The target is a DUF177 domain-containing protein from the bacterium Peptoniphilus, possibly just one domain of it.

Target sequence: MRLNLKDFLKSPDQNLNFEGQIEKNETEYVIDGLNINFPVKYSGVVTKLGDNFKLDLTVNYSFDTNCDRCLKPMKEIVDSSLEAYSFEEDFTDESDSQFFQVENDEIYLDELVISQVITSIPLKSLCKDDCKGLCPKCGVDLNVHECDCSQDEQIDLRFEKLLNLFNDEEV

Starting binder, an 85-residue helical miniprotein: NKSRRQSRLLPIFATLLLIILRKFVSVFDRYKKIIDRDEIYEIAKKVAEKLRRDFIKKHGIEPKYQKIAKKKIKKMLKKFKKVIQ

Structure prediction before any mutation:
């Protein structure tokens, strides 16, 4: 999926508005583990900067995940924005600005959109702010049921879970 | 050509790191009464650095993009530290 700039370059207009959606991931980026729901919607503006361009991009999508406390299936909706430039510059550590390439008067929008999805997925998902979670021993949903497991039994399960995470550090 | 190929590897690295950090957040949030916040943060830092080293070795990442990957780890770990509060 590419944005063609030929007509824009011939126009006196300083801004090019665009919108669309991505029906599937055709990029080389790997997103299978993120459970992204398609279509991924996008909109933006390309602005002329002398011989270069500025790109303002907004991406809207949802993904399927599990509550981090009770593991209940849930869906999150995300809106995320990106500011990028067609010239390569040594951006500061505080800058969220990115570089993008214009090739044959075209922009590879799908790569930028999928990259923005990757960088905008939240690290924590809760079905509700005060979710009580699951009993670590018996697995009951503490939001709905009560559990008679002792505190000592719950403590034993925590060490096994932590060790499993440490064993998964290889990629 | 070469520059474009190397820049395309960075989102792949970011996906791997994101998946791992989400696992750490979930474990911490479920067991935060008994898991030391500073300890899980140090483990996450070690895992992120190992992932970076392995990714650089596997793909022969040039110094320019190694720097970008290091910045990305720093940003994601800062976000991780904030979320595990």
């Amino acid at each position: 999926m590419r944005l063609n700039l030929k007509d824009f370059l011939k126009s006196p207009d300083q801004n090019l508005n665009f919108e669309g959606q991505i029906e599937k991931n055709e990029t080389e980026y790997v997103i299978d583990g993120l459970n992204i729901n398609f279509p991924v919607k996008y909109s933006g503006v390309v602005t002329k900067l002398g011989d270069n361009f500025k790109l303002d991009l907004t991406v809207n999508y949802s993904f399927d995940t599990n509550c981090d406390r009770c593991l209940k299936p849930m869906k999150e909706i995300v809106d995320s924005s990106l500011e990028a430039y067609s010239f390569e510059e040594d951006f500061t550590d505080e800058s969220d600005s990115q570089f993008f390439q214009v090739e044959n008067d075209e922009i590879y929008l799908d790569e930028l959109v999928i990259s923005q999805v990757i960088t905008s997925i939240p690290l924590k998902s809760l079905c509700k702010d005060d979710c009580k979670g699951l009993c670590p021993k018996c697995g009951v949903d503490l939001n709905v049921h009560e559990c008679d497991c002792s505190q000592d039994e719950q403590i034993d399960l925590r060490f096994e879970k932590l060790l499993n995470l440490f064993n998964d550090e290889e990629v | 050509n070469k520059s474009r190929r190397q820049s395309r590897l960075l989102p792949i690295f970011a996906t791997l790191l994101l998946i791992i950090l989400r696992k750490f957040v979930s474990v911490f949030d479920r067991y935060k009464k008994i898991i030391d916040r500073d300890e899980i943060y140090e483990i996450a830092k070690k895992v992120a650095e190992k992932l970076r080293r392995d990714f650089i070795k596997k793909h022969g990442i040039e110094p320019k993009y190694q720097k970008i990957a290091k910045k990305k780890i720093k940003k994601m770990l800062k976000k991780f530290k904030k979320v595990i509060q």

The site spans a helix and several loops. Target residues Tyr29, Leu34, Ile121 and Leu123 offer hydrophobic surface, flanked by charged groups such as Asp68, Arg69, Glu103 and Glu111. The binder meets them mainly with its first and third helices.

All structures and outcomes here are computed, with predicted complexes scored at their interface and nothing measured. Each design edits the current lead, initially the starting binder.

## Design 1: position 11

Pro11→Ile leaves predicted affinity about unchanged. Like proline, isoleucine rests against the target's Tyr29, and it also reaches Ser115. Elsewhere, binder Thr15 loses its hydrogen bond to the backbone of target Val30, so gains and losses may cancel. The lead stays.

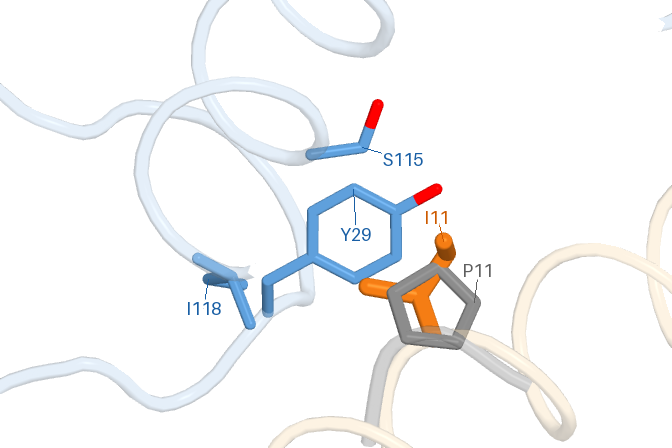
Pro11→Ile beside target Tyr29, Ser115 and Ile118, with the old side chain gray, the new one orange and target residues blue. In every panel, a dashed line is a polar contact in that particular model; only those that persist from model to model count as bonds in the text.

## Design 2: positions 20, 22 and 76

With Ile20→Met, Arg22→Thr and Met76→Tyr, predicted affinity decreases sharply. Binder Arg22 lies against the target's Ile121 and Leu123 while hydrogen bonding to Thr65 and the Pro122 backbone. The much shorter threonine only grazes Leu123. Positions 20 and 76 make little contact either way, so losing the arginine is the likeliest cause, though it is not tested alone.

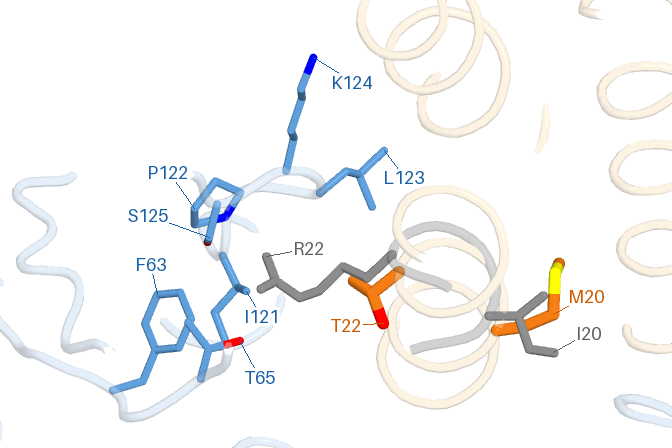
Arg22→Thr and Ile20→Met, with target Thr65, Ile121, Pro122 and Leu123.

## Design 3: positions 4, 12 and 43

Arg4→Leu, Ile12→Val and Ile43→Ser together score about level with the current lead, which stays. Leucine gives up the arginine's salt bridges to target Glu103 and Glu111, serine loses the contact with target Phe166, and position 12 remains marginal. Those salt bridges may contribute little, or new packing on target Leu157 may compensate.

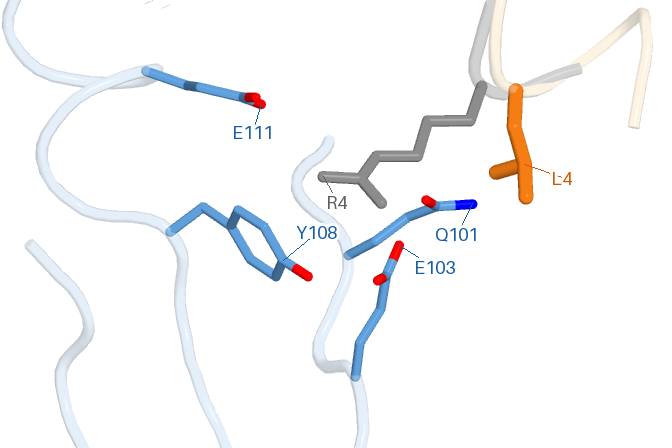
Arg4→Leu near target Gln101, Glu103, Tyr108 and Glu111.

## Design 4: positions 18, 23 and 79

Leu18→Phe, Lys23→Glu and Lys79→Ile make a far poorer predicted binder. The phenylalanine adds target Leu123 to its contacts and the glutamate pairs with target Arg158, while Ile79 largely lets go of Leu123. The pose shifts, and binder Thr15 and Ile19 lose contacts with the target loop from Val30 to Leu34. The bulky ring may displace the helix, but the three edits cannot be separated.

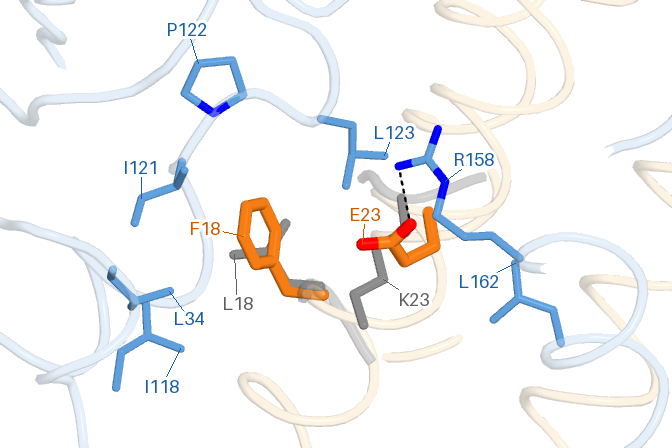
Leu18→Phe and Lys23→Glu, with target Leu34, Ile121, Leu123 and Arg158.

## Design 5: positions 4, 80 and 83

After Arg4→Tyr, Phe80→Asp and Val83→Asp, the design is far inferior by the score. The prediction cannot place it reliably, so its contacts are unknown. In the lead, binder Val83 sits against target Leu123 and Lys124, with binder Phe80 brushing Leu123. Putting two carboxylates beside a hydrophobic side chain is plausibly costly.

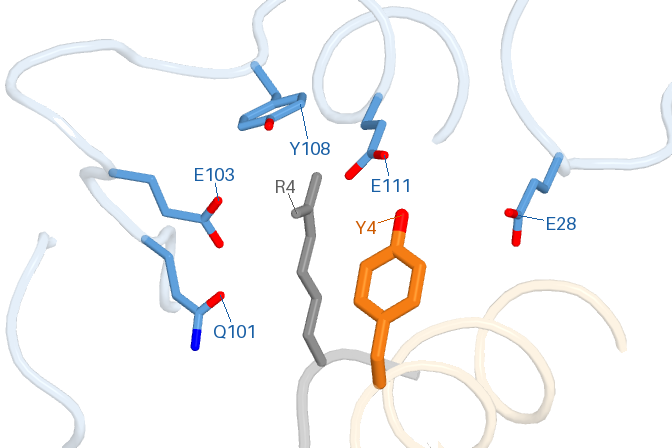
Arg4→Tyr near target Glu103, Tyr108 and Glu111, with the variant laid onto the earlier design's pose.

## Design 6: positions 22, 26 and 27

The design carrying Arg22→Leu, Ser26→Arg and Val27→Tyr is predicted to bind much more weakly. Leucine keeps contact with target Leu123 but cannot make the arginine's hydrogen bonds. The new Arg26 forms a salt bridge with target Asp68, Tyr27 only skims target Phe159, and the pose moves. As in design 2, the loss of a long, polar side chain at 22 is a suspect.

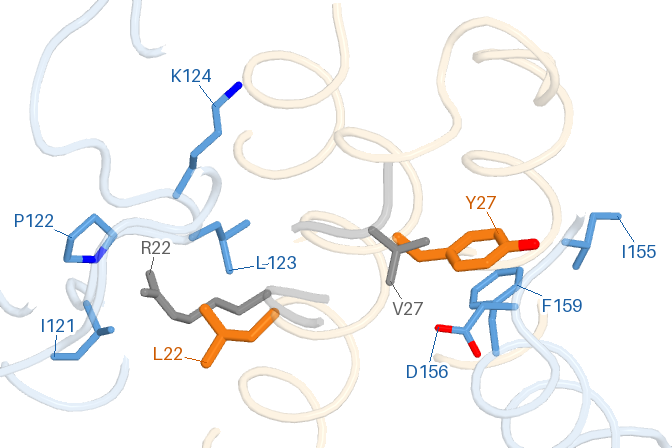
Arg22→Leu and Val27→Tyr, with target Ile121, Pro122, Leu123 and Phe159.

## Design 7: position 30

Arg30→Tyr decreases predicted affinity. The arginine lies along the target's Asp68, Arg69 and Leu71, whereas tyrosine meets Pro136 instead. Binder Tyr31 picks up contacts with target Ile155 and Asp156, apparently too little to compensate. A flexible, charged side chain seems to suit this polar edge better than a ring.

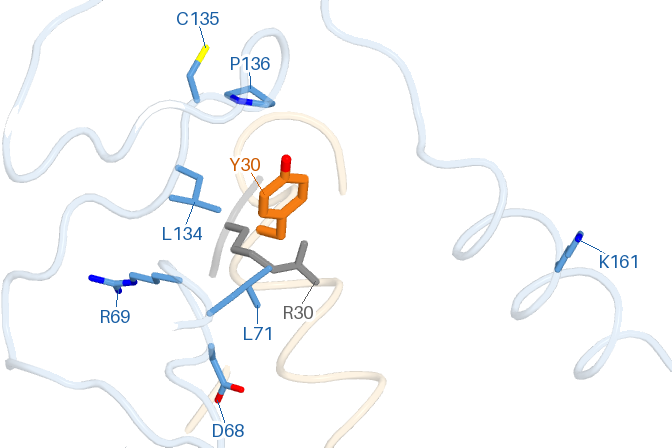
Arg30→Tyr among target Asp68, Arg69, Leu71 and Pro136.

## Design 8: positions 7, 40 and 72

Ser7→Ala, Ile40→Tyr and Lys72→Tyr yield a better predicted binder. None of the original residues holds steady contact with the target. Now Tyr40 leans on target Phe166 and Tyr72 on target Thr119, while binder Met76 settles against target Leu123. Ala7 stays clear of the interface. The rings probably help by covering more surface, although no edit can take sole credit. All three carry forward into the new lead.

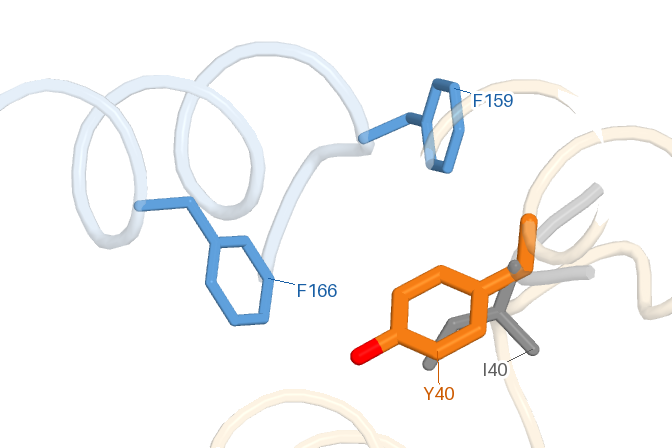
Ile40→Tyr with target Phe159 and Phe166.

## Design 9: positions 11, 14 and 43

Predicted affinity holds roughly steady with Pro11→Ile, Ala14→Leu and Ile43→Phe. Ile11 again reaches target Ser115, Leu14 only brushes target Ile118 and Thr119, and Phe43 adds target Phe166 to the existing Leu163 contact. Losses elsewhere, including binder Arg8's salt bridge to target Glu111, may offset the extra packing. The lead is unchanged.

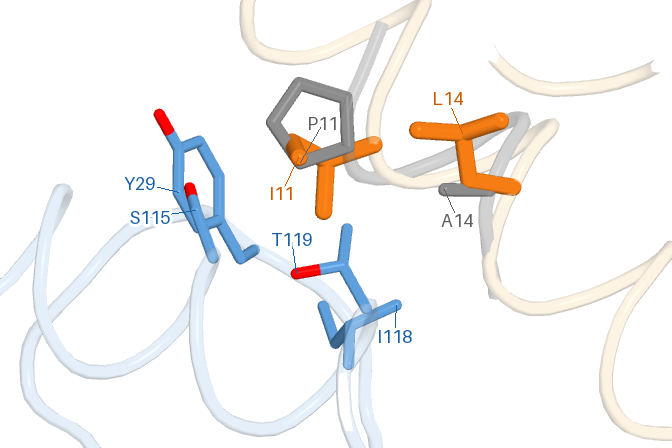
Pro11→Ile and Ala14→Leu beside target Tyr29, Ser115, Ile118 and Thr119.

## Design 10: positions 12, 25 and 31

Ile12→Leu, Val25→Phe and Tyr31→Leu bring a large decrease in predicted affinity. Position 12 keeps its contact with target Val30. Phe25, however, trades target Leu123 for Asp68, an acidic partner ill suited to a nonpolar ring, and Leu31 loses the tyrosine's contact with target Leu162. Binder Asp29 also loses its salt bridge to target Lys124. Any of these could contribute.

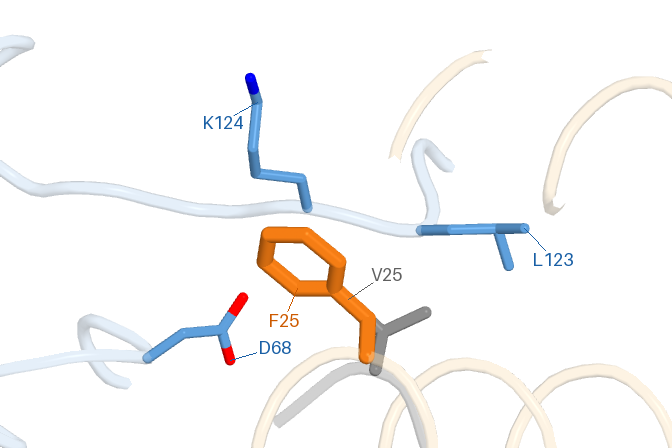
Val25→Phe beside target Asp68, Leu123 and Lys124.

## Design 11: position 35

Ile35→Pro is inferior by the score. This isoleucine, in the loop after the binder's first helix, rests on target Leu162, while proline finds no lasting partner. Its restricted backbone may also reshape the loop, since neighboring binder Ile34 comes away from target Ile155.

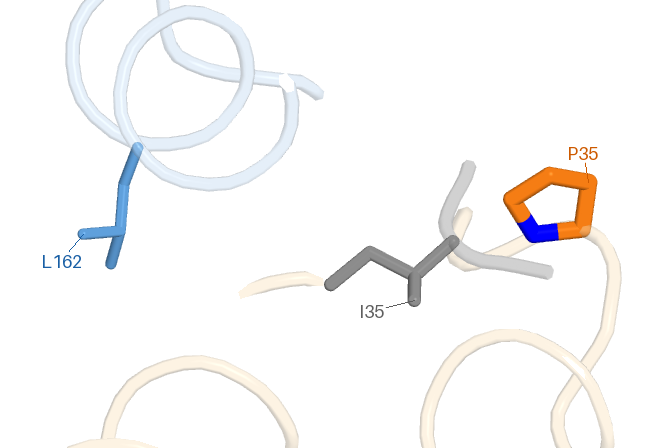
Ile35→Pro next to target Leu162.

## Design 12: positions 14, 18 and 21

Combining Ala14→Arg, Leu18→Ile and Leu21→Thr gives a poorer predicted binder. Arg14 reaches target Ile118 and Thr119, and Thr21 meets target Leu123. But isoleucine, which branches closer to the backbone, loosens position 18's hold on target Leu34 and Ile121. Binder Tyr72 also loses Thr119, perhaps crowded out by the arginine.

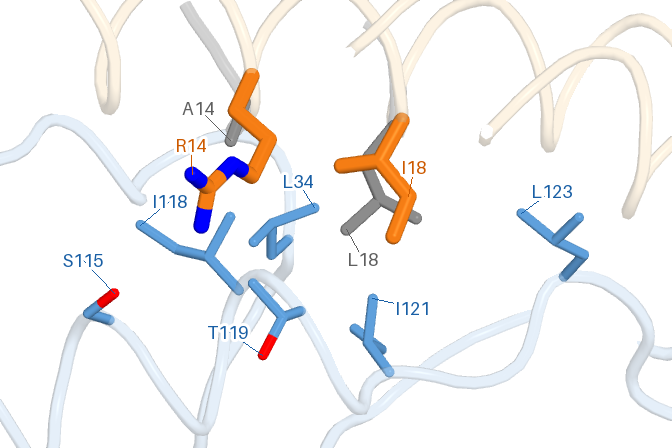
Leu18→Ile and Ala14→Arg, with target Leu34, Ile118, Thr119 and Ile121.

## Design 13: position 83

With Val83→Arg alone, the design is predicted to bind far more weakly. Both side chains lie against target Lys124, so the contacts do not explain the drop. Repulsion between positive charges is possible. Aspartate here also featured in a much poorer design, which hints that a small nonpolar residue fits best.

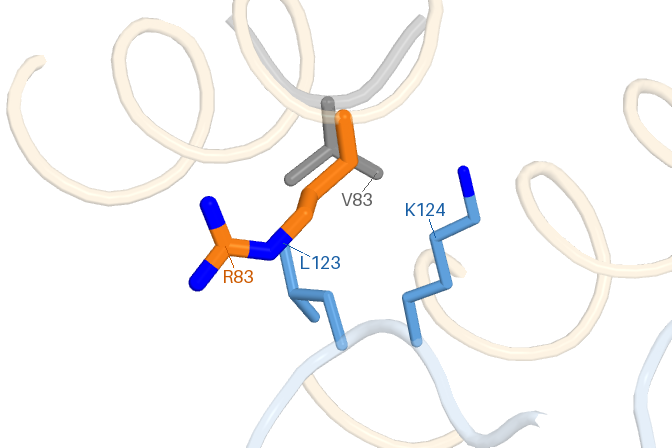
Val83→Arg beside target Leu123 and Lys124.

## Design 14: position 15

Thr15→Ile increases predicted affinity. Threonine hydrogen bonds to the backbone of target Val30 and touches Leu34. Isoleucine gives up both and nestles among the target's Tyr29, Ile31 and Ile118. The pose shifts, bringing binder Ala14, Leu18 and Leu21 against target Ile118, Ile31 and Leu123, respectively. Joining this hydrophobic cluster appears to be worth more than the hydrogen bond. This design becomes the current lead.

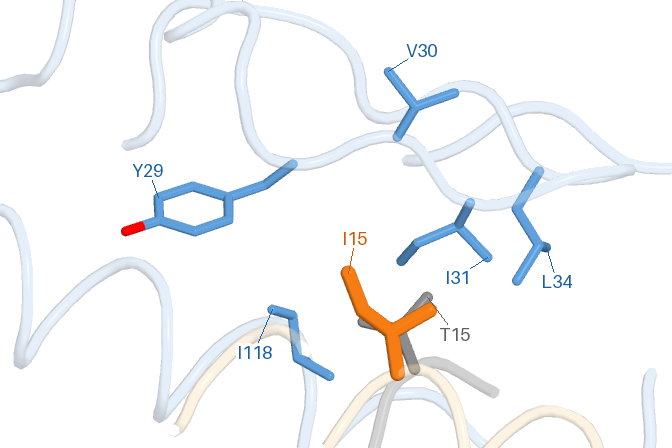
Thr15→Ile among target Tyr29, Val30, Ile31, Leu34 and Ile118.

## Design 15: position 8

Arg8→Lys makes a much poorer predicted binder. The charge is preserved, and lysine forms a salt bridge with target Glu28, but the hydrogen bond from position 8's backbone to target Tyr29 disappears. Binder Leu18 and Lys79 also lose their packing on target Ile31 and Leu123, respectively. Arginine may help seat the binder in a way that charge alone cannot.

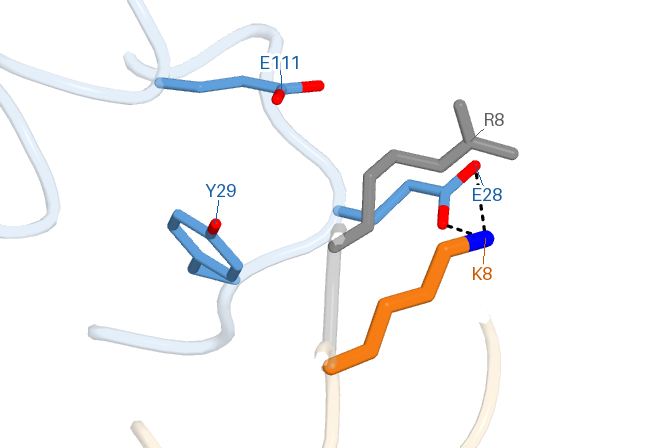
Arg8→Lys near target Glu28, Tyr29 and Glu111.

## What this target wants

The best design overall is design 14, which carries Ser7→Ala, Thr15→Ile, Ile40→Tyr and Lys72→Tyr and is predicted to bind more tightly than the start.

Final binder: NKSRRQARLLPIFAILLLIILRKFVSVFDRYKKIIDRDEYYEIAKKVAEKLRRDFIKKHGIEPKYQKIAKKYIKKMLKKFKKVIQ

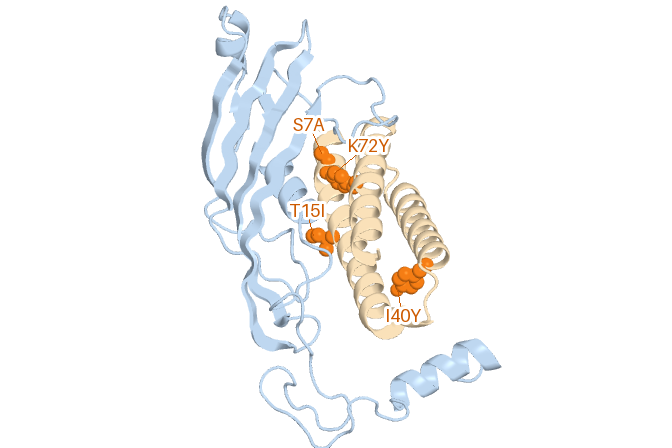
The final complex, with the target pale blue, the binder pale orange and side chains that differ from the start as orange spheres.

The predictions favor a hydrophobic stripe along the binder's first helix. Ile15, supported by a single-edit comparison, fits among target Tyr29, Ile31 and Ile118. Binder Leu18, Leu21 and Val25 continue the stripe toward target Ile121 and Leu123.

On the third helix, binder Tyr72 covers target Gln98 and Thr119 and hydrogen bonds to Ser115, while binder Lys79, Phe80 and Val83 gather around target Leu123 and Lys124. Tyr40 arrives alongside Tyr72 but has no steady contact in the final pose, so its value is uncertain.

Arginine is favored at binder positions 8 and 30, and probably at 22, where it ends up pairing with target Asp68 and hydrogen bonding to Ser125 and the Pro122 backbone. Positions 4, 11 and 43 appear more tolerant.

The predictions argue against charge at binder position 83, proline at 35, tyrosine at 30 and lysine at 8. Less directly, from combined edits, they disfavor aromatic rings at 18 and 25 and shorter, uncharged side chains at 22.